Interviewer: The target is ferrous iron transport protein A from Clostridia: MTVSLDSAPIGVRARVKNISDGNIGKKLMEMGIVPGTEIFVEGMAPLGDPIKISVRGYKLALRKNEAKRILAEI

The starting binder is a nanobody: QVQLQESGGGLVQAGGSLRLSCAASGRTFSRFRAGWFRQAPGKEREFVATVSSDGSSTVYADFVKGRFTLSRDNAKNMVYLQMNSLKPEDTAVYYCGAILTLSDITDADFYSYWGQGTQVTVSS

Backbone model:
């Protein structure tokens, strides 16, 4: 099942399939979020923004509009 | 992996100034947003200020009202909080935190690394 990361449930593992083109996508890839990357969705603020994830043993926070750029398989 | 250590706290009279420092370990600290938070006894950890990884963008809590200035020196792996016009209500333990993010995140629950804290006490 493929979803944008902002729609992924808390507690799932997701594998990045694609990152949208553009400035946000480029910055996400520079942070190490690239196709094939495994992401664990750790949690999110009450309004769904921001979203906390784990990637390769480190944690980061994404705004909802940043997470929308990440298409992932769950 | 980031290790953080705060310094510069102490006792100061109302109206006085202090400069807090946060020393970070590791060459990757320049990739992290850094923030200062504070916690008074019996209260939740409260956002004070945060600065982007390259130092170009700074966000302050409303109660700061221009009294505090946050800066960083990535060459030295240091973050500084200059606190002026201190008030007794600024009394708290001040914590340096770090988070990997592209955005201005002010929620302490999202910060991944923390120092041990430094006490600031402002007497009336």
């Amino acid at each position: 099942m493929t979803v944008s990361l902002d729609s992924a449930p808390i507690g799932v593992r997701a594998r990045v399939k694609n990152i949208s083109d553009g400035n946000i996508g480029k910055k996400l890839m520079e942070m190490g979020i690239v196709p094939g990357t495994e992401i664990f969705v750790e949690g999110m603020a009450p309004l769904g923004d921001p979203i906390k994830i784990s990637v390769r043993g480190y944690k980061l926070a994404l705004r909802k509009n940043e997470a929308k750029r990440i298409l992932a398989e769950i | 992996q980031v290790q953080l250590q705060e310094s510069g706290g102490g006792l100061v009279q109302a109206g006085g100034s202090l400069r807090l420092s946060c020393a970070a370990s590791g060459r990757t600290f320049s990739r992290f947003r850094a923030g200062w938070f504070r916690q008074a006894p019996g209260k939740e950890r409260e956002f004070v200020a945060t600065v982007s990884s390259d130092g170009s963008s700074t966000v302050y809590a409303d109660f700061v009202k221009g009294r505090f200035t946050l800066s960083r020196d990535n060459a030295k792996n240091m973050v500084y909080l200059q606190m002026n016009s201190l008030k007794p209500e600024d009394t708290a333990v001040y914590y340096c935190g770090a988070i990997l993010t592209l955005s201005d995140i002010t929620d302490a629950d999202f910060y991944s690394y923390w120092g041990q804290g430094t006490q600031v006490t402002v007497s009336s």

How does it sit?

Designer: It engages through CDR3, residues 99 to 112 in sequential numbering; every lower number here belongs to the target. Leu100 pairs backbones with the target's Ala61 strand, Leu102 rests against the helix bearing Leu28 and Met31, and Phe110 covers a patch around Met44 and Pro50. The structures are computed, and each effect comes from comparing modelled interfaces, with nothing measured.

Interviewer: What does Phe110→Trp do?

Designer: It is predicted to be deleterious. Phenylalanine lies against the target's Met44, Ala45, Pro50, Ile51, Lys52 and Ala61, whereas tryptophan leaves the placement uncertain. The larger ring may not fit.

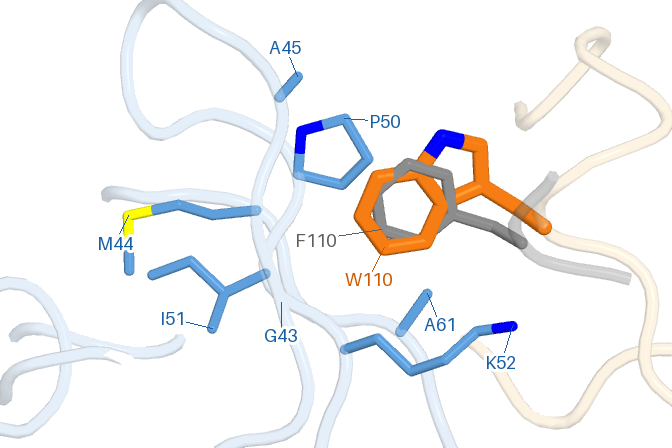
Phe110→Trp near target Met44, Pro50 and Lys52, with the old side chain gray, the new one orange and target residues blue. Throughout, dashed lines are the polar contacts of just the one model drawn; the text counts only contacts that most of the models share.

Interviewer: And Leu102→Tyr?

Designer: The modelled interaction gets weaker. Leucine touches the target's Lys27, Leu28, Met31 and Glu66, but the tyrosine variant has no reliable position. Its hydroxyl may be awkward to bury in this partly greasy site.

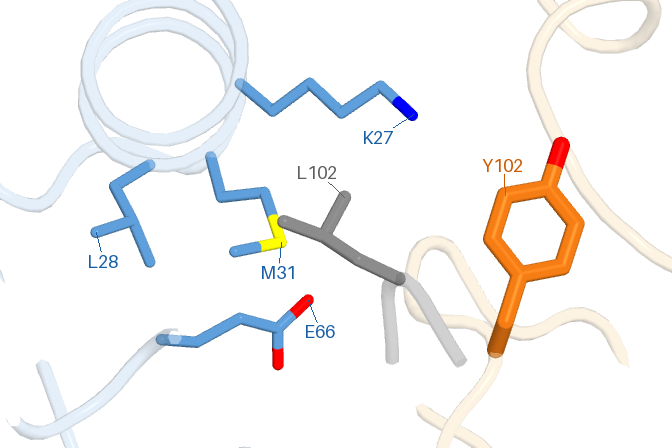
Leu102→Tyr beside target Lys27, Leu28, Met31 and Glu66.

Interviewer: What about Leu100→Phe with Leu102→Val?

Designer: The pair is predicted to be deleterious. Both leucines touch the target's Met31, and Leu100 also meets Leu60. Enlarging one while shortening the other may spoil that fit, though either could explain the uncertain docking.

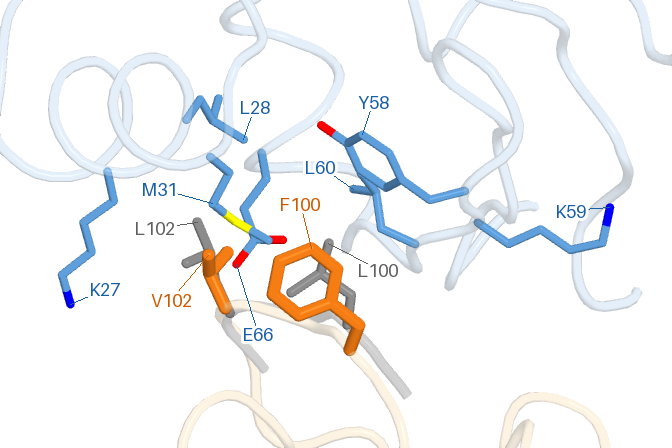
Leu100→Phe and Leu102→Val near target Leu28, Met31 and Leu60.

Interviewer: How about Leu102→Glu with Ser103→Arg?

Designer: This weakens the modelled interaction, and no dependable arrangement emerges. Glutamate brings charge to leucine's hydrophobic site. Arginine replaces a serine that hydrogen-bonds to the target's Glu66, and may be repelled by neighbouring Arg63.

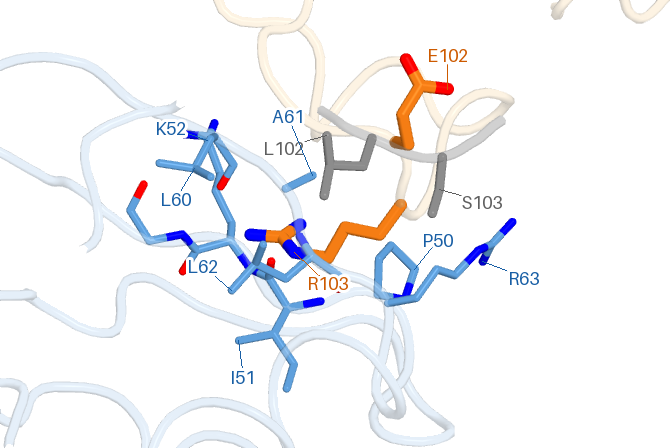
Leu102→Glu and Ser103→Arg overlaid on the starting pose, with target Leu60, Leu62 and Arg63.

Interviewer: Thr101→Pro together with Ser103→Ile?

Designer: The predicted effect is deleterious. Thr101 hydrogen-bonds to the target's Ala61 backbone, and Ser103 to Glu66. Both hydroxyls disappear, which plausibly explains why the binder's position becomes unclear.

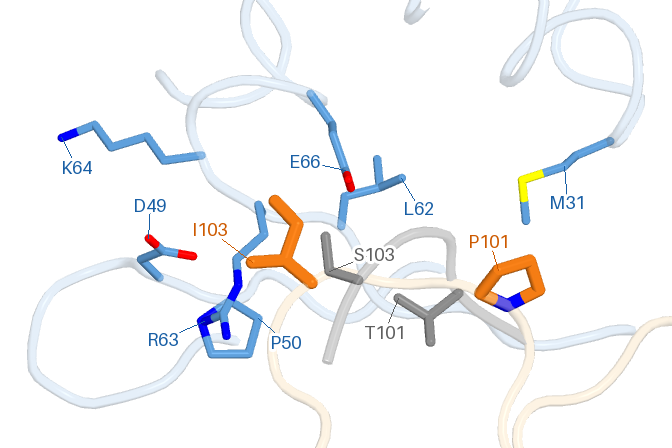
Thr101→Pro and Ser103→Ile overlaid on the starting pose, with target Leu62, Arg63 and Glu66.

Interviewer: What happens with Phe110→Thr?

Designer: The modelled interaction weakens, without a trustworthy structure. Threonine is probably too small to cover the target's Met44 and Pro50 patch. Given the tryptophan result, the site seems particular about size.

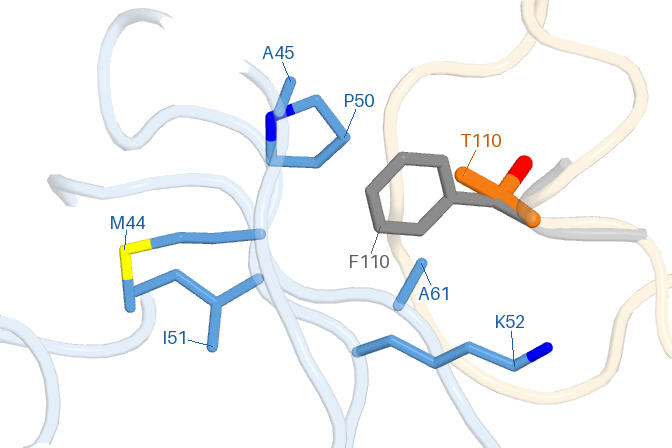
Phe110→Thr overlaid on the starting pose, with target Met44, Pro50 and Lys52.

Interviewer: And Leu102→Phe with Asp109→Tyr?

Designer: Together they are predicted to be beneficial, and this variant becomes the template, the design that edits are now made on and compared with. Phe102 keeps leucine's contacts and reaches the target's Leu62, offering a ring without tyrosine's hydroxyl. Tyr109 retains the backbone hydrogen bond to Lys52 and also leans on Gly43 and Lys52. Elsewhere, the binder's Ser112 now meets Lys59. Neither edit can take sole credit.

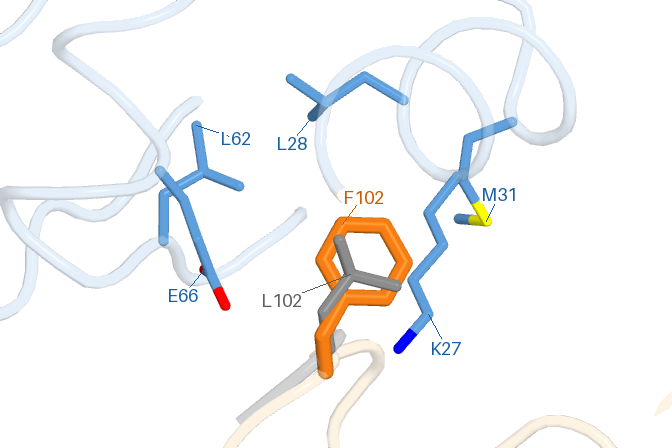
Leu102→Phe among target Leu28, Met31 and Leu62.

Interviewer: What about Ile105→Ser with Tyr109→Asp?

Designer: The modelled interaction gets much weaker, and the docking turns unreliable. Serine gives up isoleucine's nonpolar contact with the target's Pro50, while aspartate removes the ring lying along Gly43 and Lys52. The starting design docks with Asp109, so Ile105 may matter, but this variant cannot separate them.

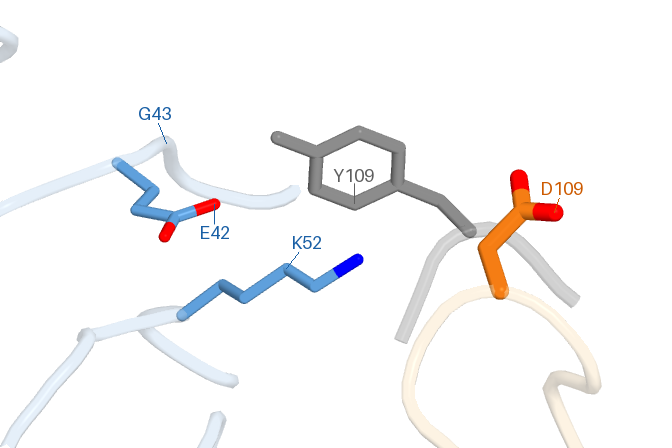
Tyr109→Asp near target Glu42, Gly43 and Lys52.

Interviewer: What does Ser112→Asp do?

Designer: It is predicted to be strongly beneficial, and this becomes the template. Serine only touches the target's Lys59; aspartate keeps that contact and forms a salt bridge with Lys52. A negative charge beside these lysines likely accounts for the gain.

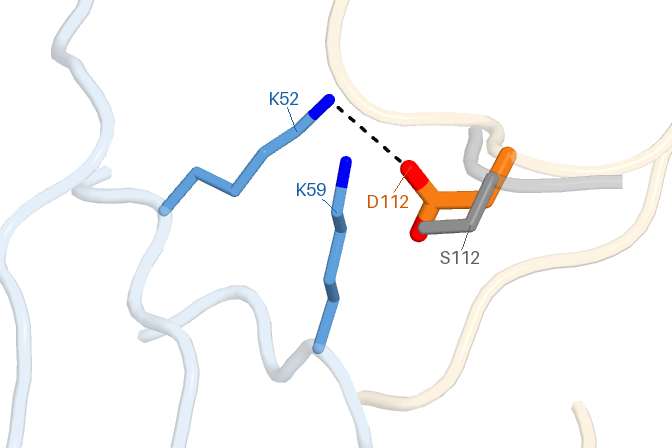
Ser112→Asp with target Lys52 and Lys59.

Interviewer: And Ile99→Leu?

Designer: The modelled interaction becomes far weaker. Isoleucine rests on the target's Ala61, and with leucine the binder cannot be placed with any certainty. That modest contact does not explain so large an effect.

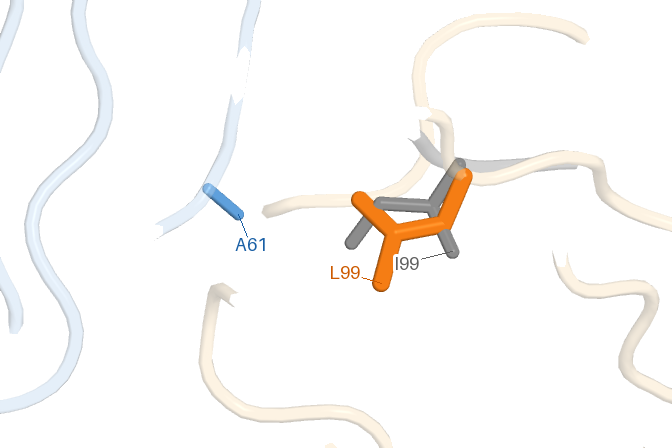
Ile99→Leu overlaid on the template's pose, with target Ala61.

Interviewer: How about Asp104→Glu?

Designer: It is predicted to be neutral, so the template stays. Either residue only grazes the target's Arg63, and the longer side chain keeps the charge without finding a new partner.

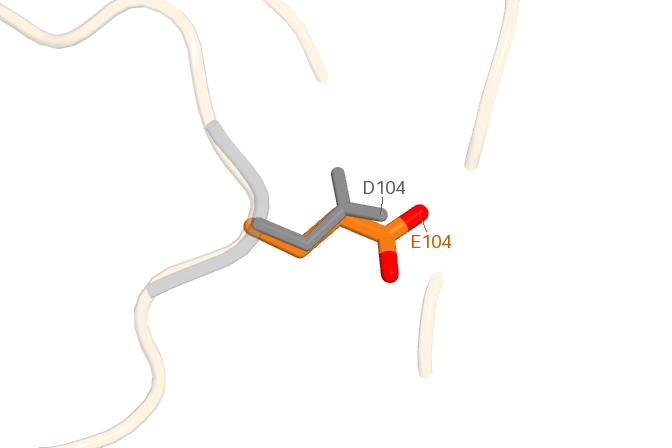
Asp104→Glu, with no target residue close enough to be drawn.

Interviewer: Thr101→Ile with Phe102→Glu?

Designer: That pair is predicted to be strongly deleterious, with no credible pose. Isoleucine cannot make threonine's side-chain hydrogen bond to the target's Ala61. Glutamate puts a charge where the ring meets Leu28, Met31, Leu60 and Leu62. Either could be responsible.

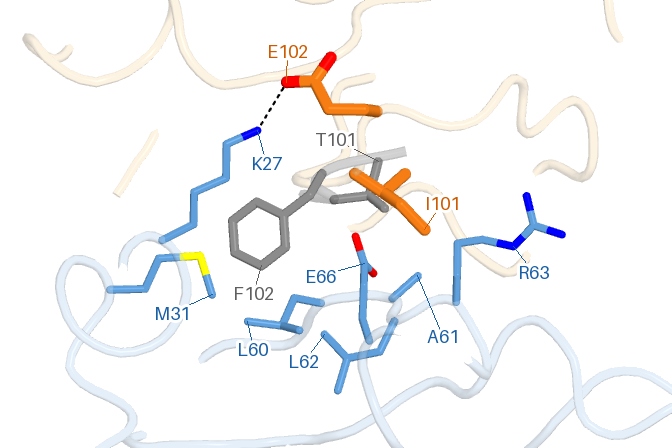
Thr101→Ile and Phe102→Glu near target Met31, Ala61 and Leu62.

Interviewer: What if Ile99→Leu and Asp104→Glu come together?

Designer: The modelled interaction gets stronger, and both edits enter the template. Leu99 only brushes the target's Ala61, while the backbone of Glu104 hydrogen-bonds to Arg63. The binder's Tyr109 regains contact with Gly43, and Leu100 loses Met31. The loop may settle a little differently, but these contacts do not explain why a very harmful edit and a neutral one help in combination.

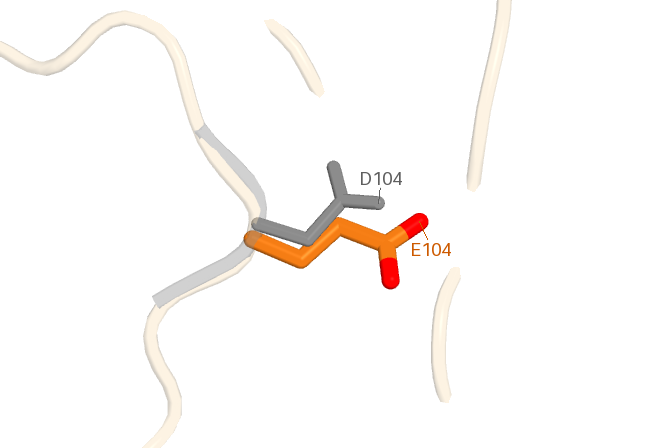
Asp104→Glu in the paired variant, with no target residue near enough to be shown.

Interviewer: What about Thr101→Tyr?

Designer: The prediction is strongly deleterious. Threonine nestles against the target's Ala61 and hydrogen-bonds to its backbone. Tyrosine's hydroxyl is probably too far out to do the same, and the complex loses its defined arrangement.

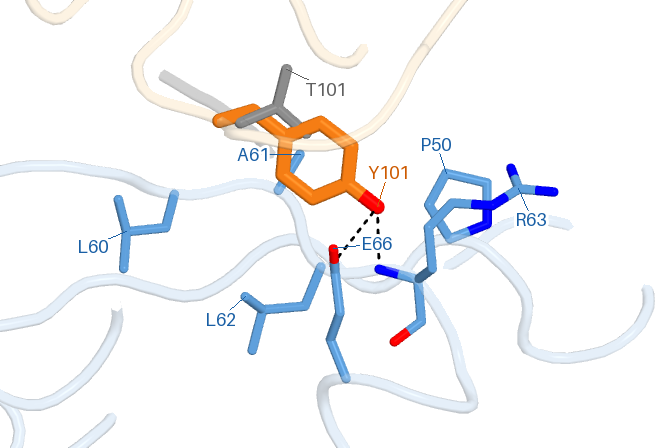
Thr101→Tyr near target Pro50, Ala61 and Arg63.

Interviewer: And Thr101→Pro alone?

Designer: It greatly weakens the modelled interaction, leaving the placement in doubt. Proline has no donor for the bond to the target's Ala61, and may also distort the binder's backbone beside that strand.

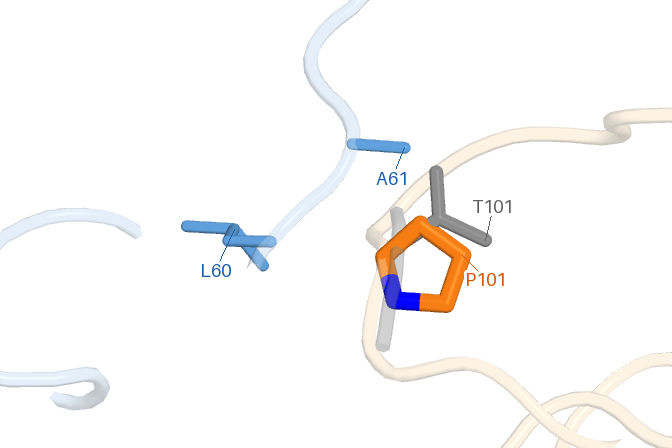
Thr101→Pro beside target Leu60 and Ala61.

Interviewer: What about Leu100→Pro with Phe102→Gly?

Designer: They are predicted to be strongly deleterious, and no reliable complex results. Leu100 lies against the target's Tyr58 and Leu60 and pairs with the Ala61 backbone, which proline could disrupt because it lacks an amide hydrogen. Glycine removes the ring from the Leu28 and Met31 site. Their separate shares are unknown.

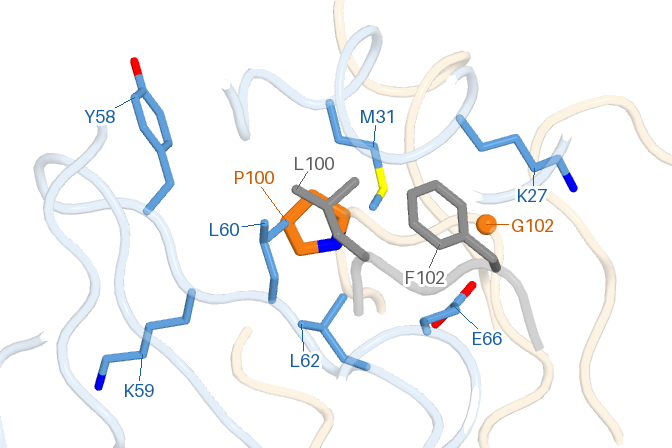
Leu100→Pro and Phe102→Gly near target Met31, Tyr58 and Leu60.

Interviewer: Which design comes out best overall?

Designer: The template carrying Ile99→Leu, Leu102→Phe, Asp104→Glu, Asp109→Tyr and Ser112→Asp. Its modelled interaction is much stronger than the starting design's, and its interface is predicted with confidence.

Its sequence is: QVQLQESGGGLVQAGGSLRLSCAASGRTFSRFRAGWFRQAPGKEREFVATVSSDGSSTVYADFVKGRFTLSRDNAKNMVYLQMNSLKPEDTAVYYCGALLTFSEITDAYFYDYWGQGTQVTVSS

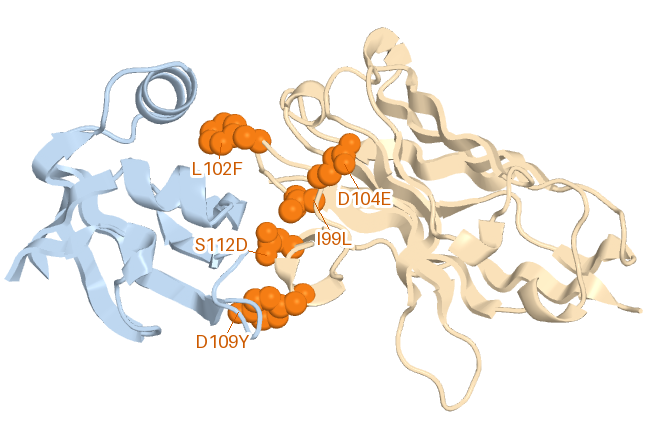
The whole final complex, with the target pale blue, the binder pale orange and side chains that differ from the start as orange spheres.

Interviewer: So what does this target want from a binder?

Designer: The predictions favor a CDR3 anchored along the target's Ala61 strand, with Leu100 pairing backbones and Thr101 supplying a short side chain with a hydroxyl. On either side they favor hydrophobic rings: Phe102 against Leu28, Met31 and Leu62, and Phe110 over Met44 and Pro50. An acid at 112, beside the target's Lys52 and Lys59, gives the clearest single gain.

The favored design also keeps Ser103 bonded to Glu66, Ile105 on Pro50 and Tyr109 along Lys52, although none is changed in isolation. Leu99 is favored only alongside Glu104.

The predictions argue against proline or tyrosine at 101, tyrosine at 102, and a much larger or smaller residue at 110. Proline at 100 and a charged or small residue at 102 also look best avoided, though that evidence comes only from paired edits.